The starting design was a nanobody directed at a sulfurtransferase TusA family protein from a Candidatus Bathyarchaeota archaeon.

Target: MDRLILDARGKMCPWPVLLTSEKLKTIDSGALIEVIVDYPPAKENVVRFAEMKGHVVVDVKEENGQWRIIIKKS

Starting nanobody: EVKLVESGGGLVQPGGSLRLSCAASGSTFSYIYMGWYRQTPGKQRDLVADISDKEETSYGDSVKGRFTISRDNTKNTVYLQMNSLKPEDTAVYYCYGMSDDFNVYWGQGTQVTVSS

Structure prediction before any mutation:
Amino acid sequence: MDRLILDARGKMCPWPVLLTSEKLKTIDSGALIEVIVDYPPAKENVVRFAEMKGHVVVDVKEENGQWRIIIKKS
Amino acid sequence: EVKLVESGGGLVQPGGSLRLSCAASGSTFSYIYMGWYRQTPGKQRDLVADISDKEETSYGDSVKGRFTISRDNTKNTVYLQMNSLKPEDTAVYYCYGMSDDFNVYWGQGTQVTVSS
Repeated sequence: MDRLILDARGKMCPWPVLLTSEKLKTIDSGALIEVIVDYPPAKENVVRFAEMKGHVVVDVKEENGQWRIIIKKS
Repeated sequence: EVKLVESGGGLVQPGGSLRLSCAASGSTFSYIYMGWYRQTPGKQRDLVADISDKEETSYGDSVKGRFTISRDNTKNTVYLQMNSLKPEDTAVYYCYGMSDDFNVYWGQGTQVTVSS
């Protein structure tokens, strides 16, 4: 199953959370999304948002000041 | 009903100053971020400044050194002191707040016009 990618680089609060929330509404339970951010508070907030809403943060990969956050919709 | 209300906008000459305020009403939430975006016709909203509940600040590149954001957590109010205003600062300024349950609220906007 191909991952849906949400590129939120260059976005600052509140946009990474807002965009992640909207994208998650468009997919089925069990599906994966990859959220890409390059702003450290965005990484923290997207992870906390996903977990608070009951989704699973499968992985967070850090590379060159960017984070790829892998979320499984519950 | 949660409401964010901006005030302090208006017309000012280049080099002048304005102070914007945004007060949150109708909520019992804590806001983990409050801040300001601005929008000119035909463009997306751009970050002006925001401030966390730990007073960590962010500023857009074009306003650094000229604008100062602050907040009063006891009133759920955020302030934007705008100094050395330029015509390119002309925009509608929108307040936003993100609550501790990650709901996002926007104000209706206040016009700032910098013109001779």

Residues are numbered sequentially along each chain, not by an antibody scheme. The nanobody sat against a target loop bearing Met12, Cys13 and Pro14, and against the neighbouring helices. Its framework Tyr37 hydrogen-bonded to Trp15 and the Cys13 backbone, Leu47 lay against Met12, and Trp106 covered Pro14 and Trp15. CDR1 and CDR2 contributed Tyr33 and Ser58, while CDR3 reached from the loop across to the helices. All structures and outcomes described here were computed, not measured.

The first mutant had tyrosine in place of Phe102 and aspartate in place of Asn103, both in CDR3. Phe102 had rested on the target's Val17, Asn45, Arg48, Phe49 and Met52; Asn103 had no stable contact. The mutant was a better predicted binder and became the running best. Tyr102 stayed against Asn45, Arg48 and Phe49, and Asp103 formed a salt bridge with the target's Lys53. That charge pairing plausibly helped, though neither change was made alone.

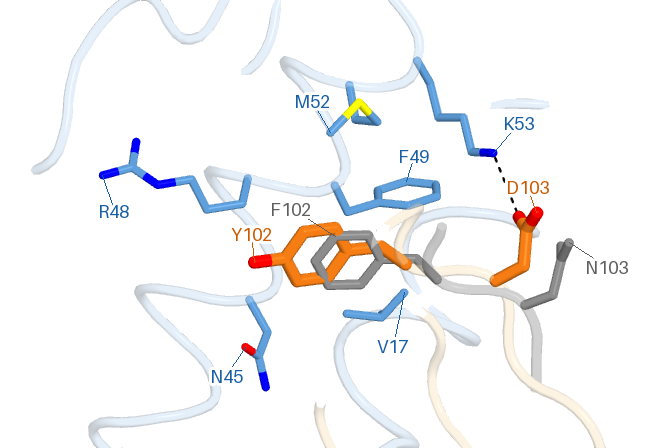
Tyr102 and Asp103 (orange) replacing phenylalanine and asparagine (gray), with target residues including Arg48, Phe49 and Lys53 (blue). Only one of the repeated predictions is pictured each time, with dashes for its possible hydrogen bonds; the discussion ignores those that don't recur across predictions.

Next came leucine in place of Tyr33, which touched the target's Cys13, and phenylalanine in place of Tyr102, on the helix bearing Phe49. Computed binding went down sharply, and no reliable pose emerged. Since the starting design had accommodated Phe102, suspicion fell more on the loss of the ring at 33.

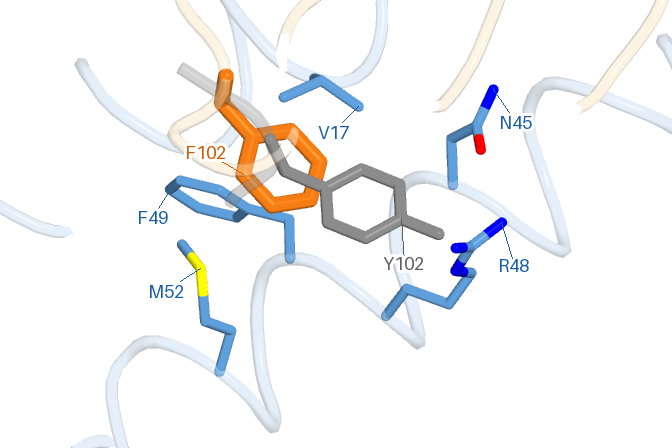
Phenylalanine in place of Tyr102, near the target's Asn45, Arg48 and Phe49.

Proline in place of Tyr96 was combined with glycine in place of Asp101. Tyr96 lay against the target's Cys13 and Pro14, whereas Asp101 only grazed Met52 and Lys53. This mutant was a far poorer predicted binder and could not be placed with confidence. Proline restricts a backbone and glycine loosens it, so either may have disturbed CDR3.

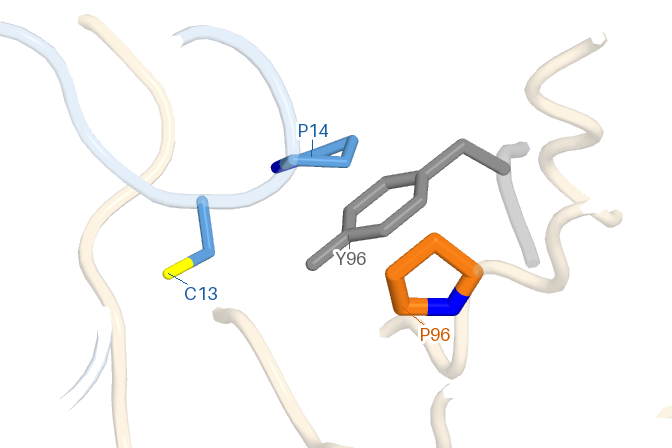
Proline in place of Tyr96, beside the target's Cys13 and Pro14.

Another mutant carried arginine in place of Ser58, which hydrogen-bonded to the target's Tyr39, and lysine in place of Tyr102, which lay on Asn45, Arg48 and Phe49. It was expected to be a much weaker binder, and its position was uncertain. Lys102 would trade a ring for a positive charge near the target's Arg48 and Lys53, although Arg58 may also have contributed.

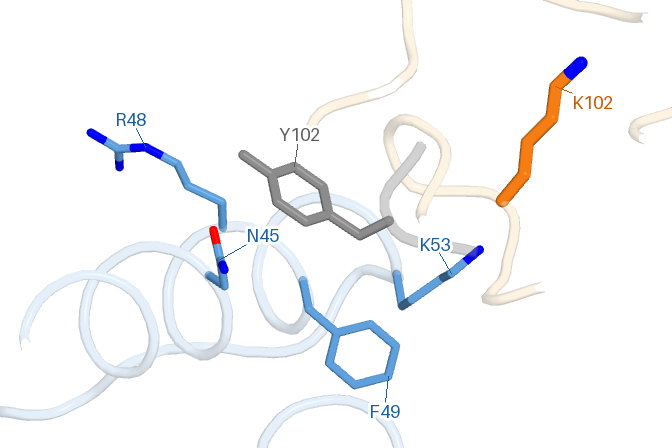
Lysine in place of Tyr102, overlaid on the earlier pose near the target's Arg48, Phe49 and Lys53.

Aspartate in place of Tyr33, the neighbour of the target's Cys13, was paired with tyrosine in place of Val104, which nestled against Pro14 and Leu18. Computed binding fell steeply, leaving no dependable pose. A charge against a mostly nonpolar loop and a large ring in a valine's space were both possible causes.

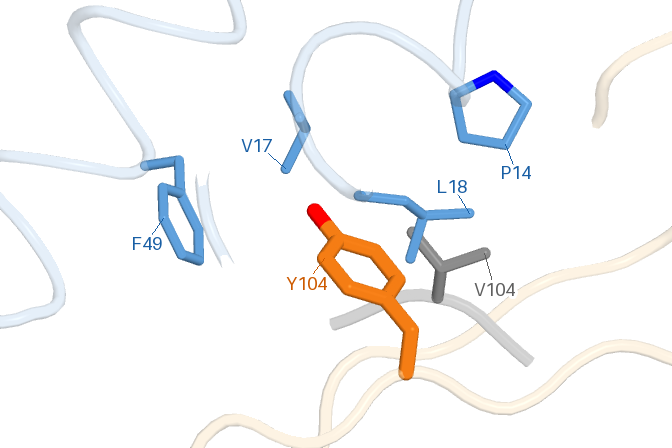
Tyrosine in place of Val104, near the target's Pro14, Val17, Leu18 and Phe49.

The same two positions, with those same contacts, then received methionine in place of Tyr33 and lysine in place of Val104. The result was a much poorer predicted binder with no settled orientation. Lysine seems ill suited to the hydrocarbon surface of the target's Pro14 and Leu18, but its effect could not be separated from that of Met33.

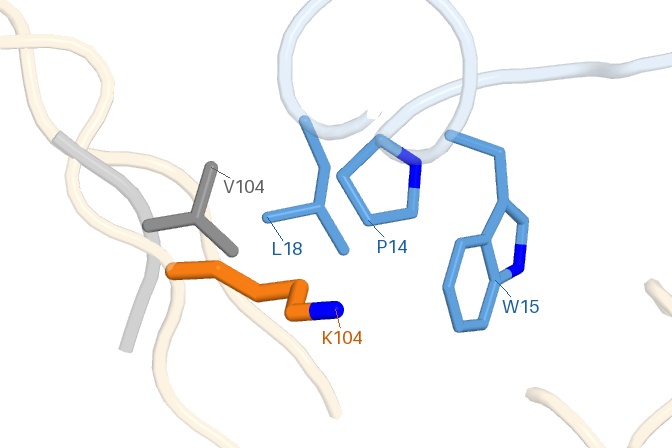
Lysine in place of Val104, near the target's Pro14, Trp15 and Leu18.

A single change put phenylalanine in place of Ser58, the hydrogen-bond partner of the target's Tyr39. Computed binding stayed about level, and the running best kept its serine. Phe58 leaned on the target's Met12 instead, so nonpolar contact may have made up for the lost bond.

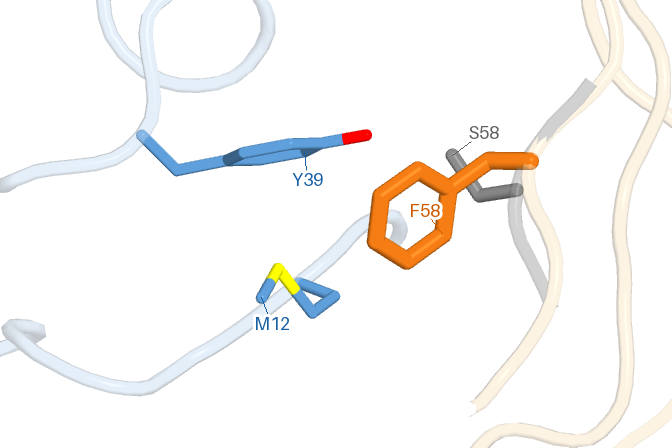
Phenylalanine in place of Ser58, with the target's Met12 and Tyr39.

Leucine in place of Tyr96 altered the side chain covering the target's Cys13 and Pro14. This mutant was expected to be a far weaker binder, and no trustworthy pose was found. Hydrophobicity alone apparently did not suffice: leucine lacks both the hydroxyl and the flat face that tyrosine can lay against a proline.

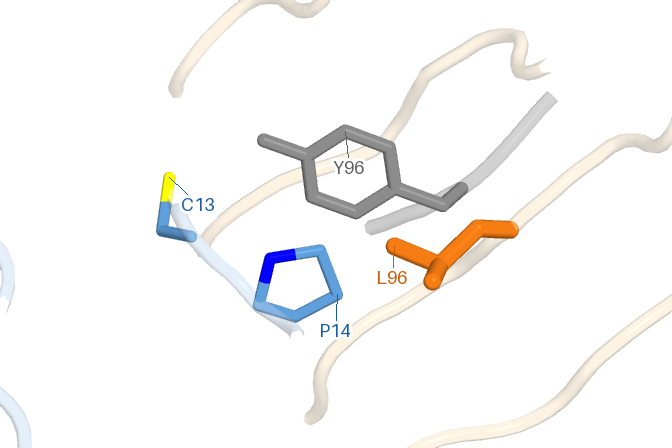
Leucine in place of Tyr96, beside the target's Cys13 and Pro14.

Tryptophan in place of Tyr96, at the same loop, came with proline in place of Asp103, the salt-bridge partner of the target's Lys53. Computed binding dropped a long way, and the complex was poorly defined. Proline removed the charge and tryptophan added bulk; either could have been responsible.

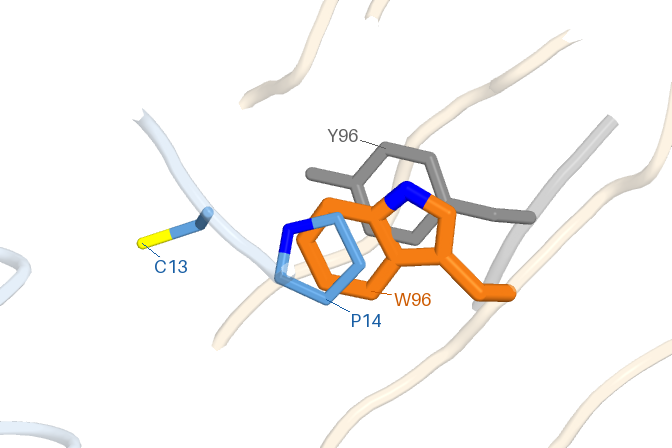
Tryptophan in place of Tyr96 in the double mutant, near the target's Cys13 and Pro14.

Tryptophan in place of Tyr96 was then tried alone against the target's Cys13 and Pro14. It made a far poorer predicted binder, again without a reliable pose. This change was therefore damaging even with Asp103 present. Together with the leucine result, it suggested that the site favoured tyrosine's particular shape or hydroxyl.

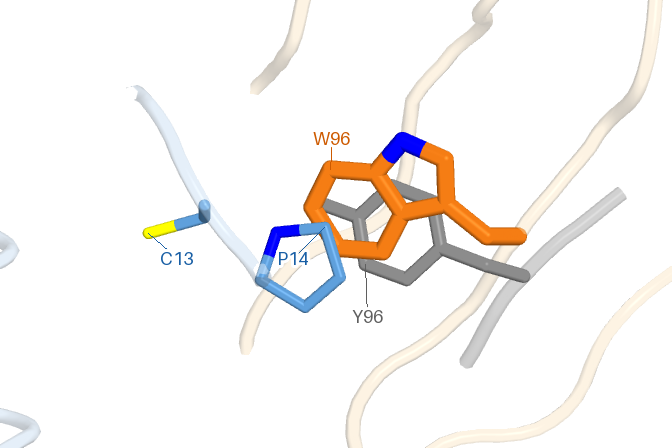
Tryptophan alone in place of Tyr96, near the target's Cys13 and Pro14.

Lysine in place of Tyr102 and tyrosine in place of Val104 altered both the contact with the target's Asn45, Arg48 and Phe49 and that with Pro14 and Leu18. A much weaker binder was expected, and its placement was unresolved. Charge repulsion at 102 and crowding at 104 were both plausible.

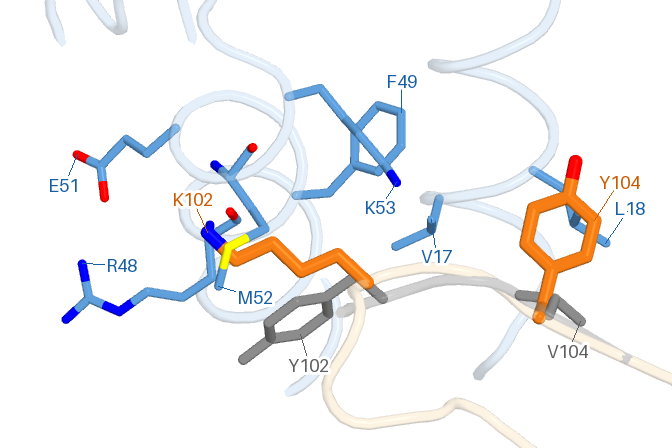
Lys102 and Tyr104 replacing tyrosine and valine, overlaid on the earlier pose near the target's Leu18, Arg48, Phe49 and Lys53.

Aspartate in place of Tyr102 changed only the residue lying on the target's Asn45, Arg48 and Phe49. Computed binding went far down, with no convincing pose. Although aspartate might seem to complement Arg48, the broad contact of a ring probably mattered more here than charge.

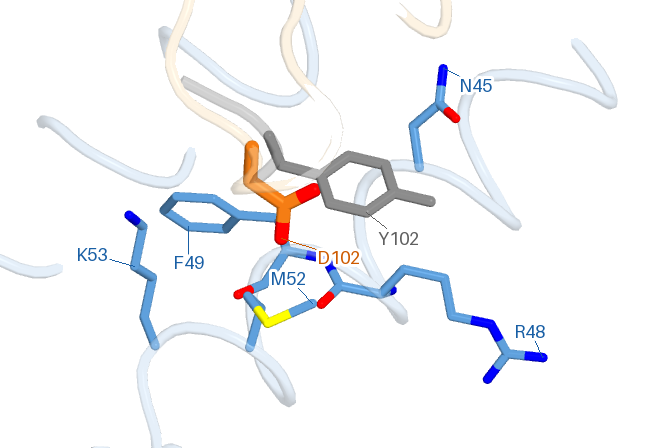
Aspartate in place of Tyr102, overlaid on the earlier pose near the target's Asn45, Arg48 and Phe49.

In CDR2, threonine in place of Ser52, which had no lasting target contact, accompanied valine in place of Ser58, which bonded to the target's Tyr39. This mutant was expected to be a stronger binder, and both changes entered the running best. Thr52 still made no stable contact and Val58 merely brushed Met12 and Tyr39, but the binder's Tyr33 gained a hydrogen bond to the target's Asn45. A small shift in seating was possible, though the contacts did not clearly explain the gain.

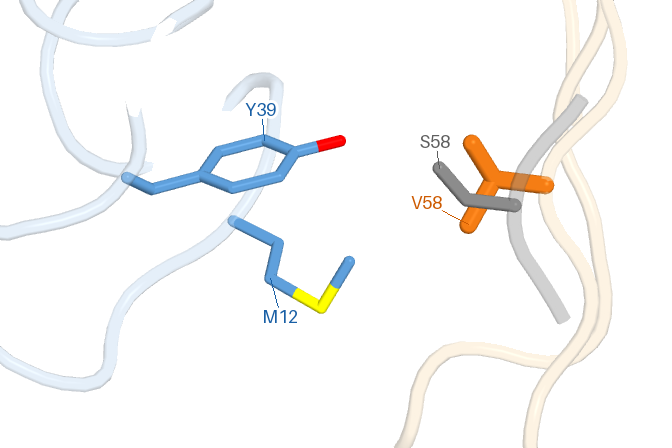
Valine in place of Ser58, with the target's Met12 and Tyr39.

Valine in place of both Tyr96 and Tyr102 removed the ring on the target's Cys13 and Pro14 and the ring on Asn45, Arg48 and Phe49. The mutant was a far poorer predicted binder that found no clear seat. Two short, branched side chains presumably could not cover the same surface.

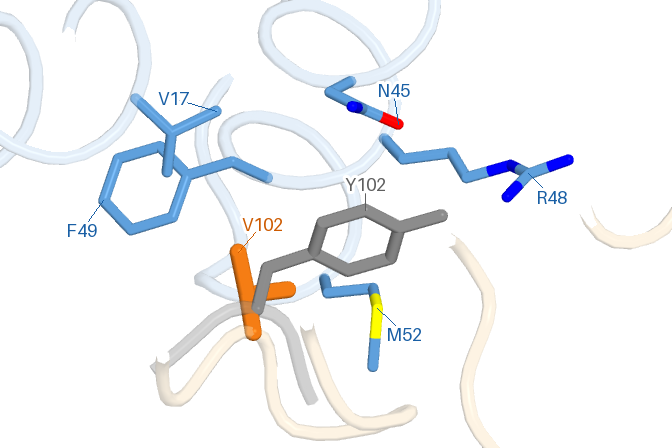
Valine in place of Tyr102, near the target's Val17, Arg48, Phe49 and Met52.

Lysine in place of Tyr96, against the target's Cys13 and Pro14, was joined by glycine in place of Asp103, which paired with Lys53. Computed binding went down heavily, and the pose was indeterminate. Losing the ring and losing the salt bridge could each have contributed.

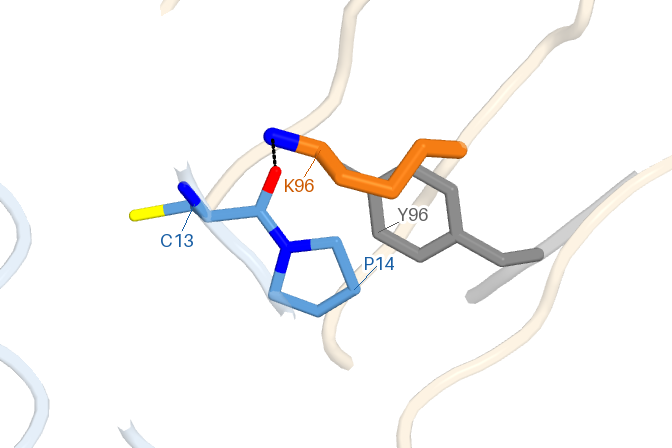
Lysine in place of Tyr96, beside the target's Cys13 and Pro14.

Glutamine in place of Tyr33 was combined with valine in place of Tyr102. Tyr33 had touched the target's Cys13 and bonded to Asn45, while Tyr102 lay on Asn45, Arg48 and Phe49. The mutant was expected to be a much weaker binder, although it did adopt a pose. Gln33 kept the Cys13 contact and bonded to Tyr39, and Val102 touched Val17, Arg48 and Phe49. The binder's Tyr96 gained a hydrogen bond to the Cys13 backbone, and its Asp100 backbone gained one to Arg48, while the bond from its Asp101 backbone to Lys53 disappeared. The new bonds apparently could not make up for the lost rings.

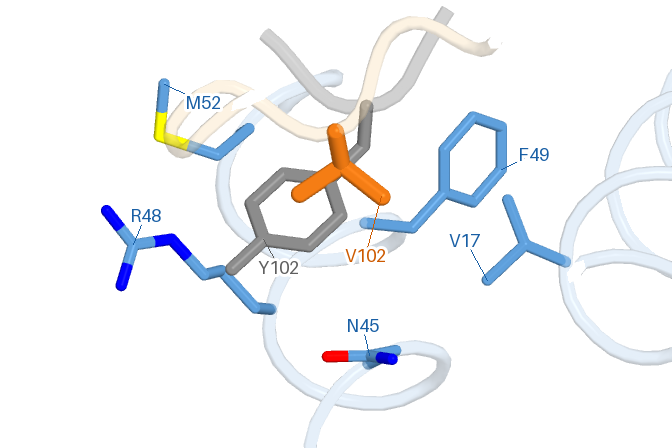
Valine in place of Tyr102, with the target's Val17, Asn45, Arg48 and Phe49.

Leucine in place of Met98 changed a CDR3 residue that by then rested on the target's Val17 and Asn45. Computed binding went up, and this mutant became the running best. Leu98 settled against Cys13, while the binder's Tyr33 lost its bond to Asn45. The branched, less flexible side chain may have fitted the loop more snugly.

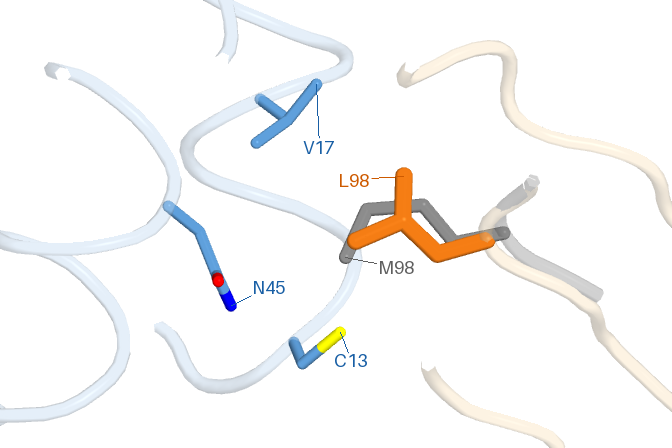
Leucine in place of Met98, with the target's Cys13, Val17 and Asn45.

Methionine in place of Leu98, which touched the target's Cys13, was paired with phenylalanine in place of Tyr102, now against Asn45, Arg48, Phe49 and Met52. This was a poorer predicted binder. Met98 contacted Cys13 and Val17, and Phe102 kept the helix contacts except Met52. Undoing the leucine could account for the decline, so the worth of the hydroxyl at 102 remained uncertain.

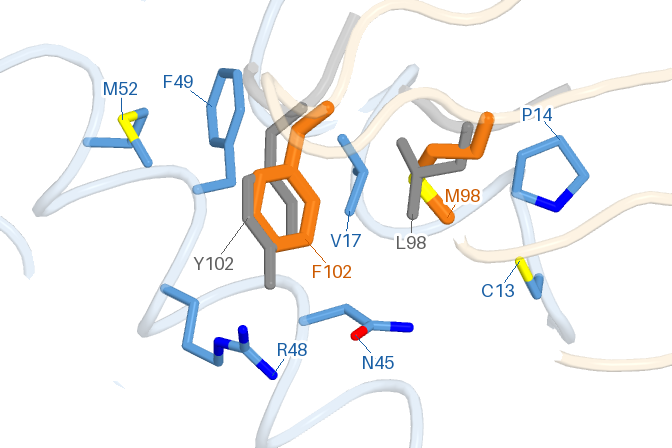
Met98 and Phe102 replacing leucine and tyrosine, near the target's Cys13, Val17, Phe49 and Met52.

Phenylalanine in place of Val104 enlarged the side chain lying against the target's Pro14 and Leu18. The mutant was expected to be a far weaker binder and had no reliable pose. Because the position stayed nonpolar, crowding was the likely cause, consistent with the mutants carrying the larger tyrosine or lysine there.

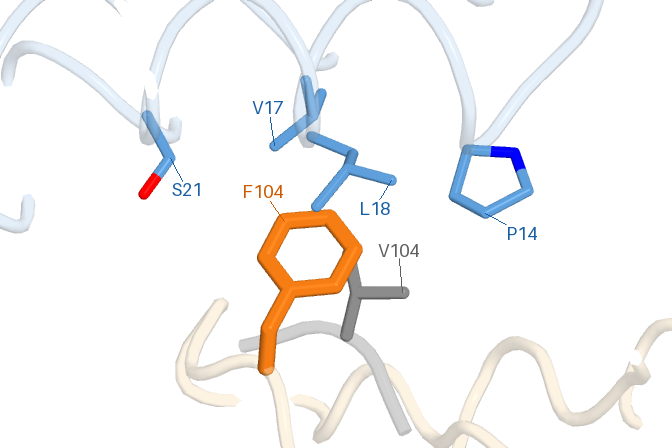
Phenylalanine in place of Val104, near the target's Pro14, Val17, Leu18 and Ser21.

The best design overall carried Thr52, Val58, Leu98, Tyr102 and Asp103. It was a far better predicted binder than the starting design, and its interface was modelled with confidence.

Final nanobody: EVKLVESGGGLVQPGGSLRLSCAASGSTFSYIYMGWYRQTPGKQRDLVADITDKEETVYGDSVKGRFTISRDNTKNTVYLQMNSLKPEDTAVYYCYGLSDDYDVYWGQGTQVTVSS

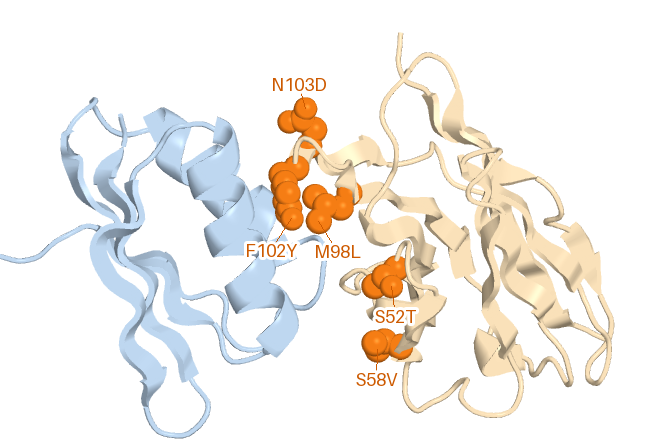
The final complex, with the target in pale blue, the binder in pale orange and side chains differing from the start as orange spheres.

Against this target, the predictions favoured a close, largely aromatic fit around Cys13, Pro14 and Trp15. The binder's Tyr96 accepted neither leucine nor tryptophan, position 98 did better with leucine than methionine, and 104 suited a compact nonpolar valine. Tyr33 appeared worth keeping, though it was never changed alone. The framework's Tyr37, Arg45, Leu47 and Trp106 completed this contact but were not varied.

On the target's helix from Asn45 to Lys53, the predictions favoured an aromatic ring at binder position 102 and an aspartate at 103 to pair with Lys53, although the aspartate's own contribution was not isolated. Position 58 was more forgiving, accepting serine, phenylalanine or valine. The changes to avoid were replacing Tyr96, adding bulk at 104, and exchanging the ring at 102 for a small or charged side chain.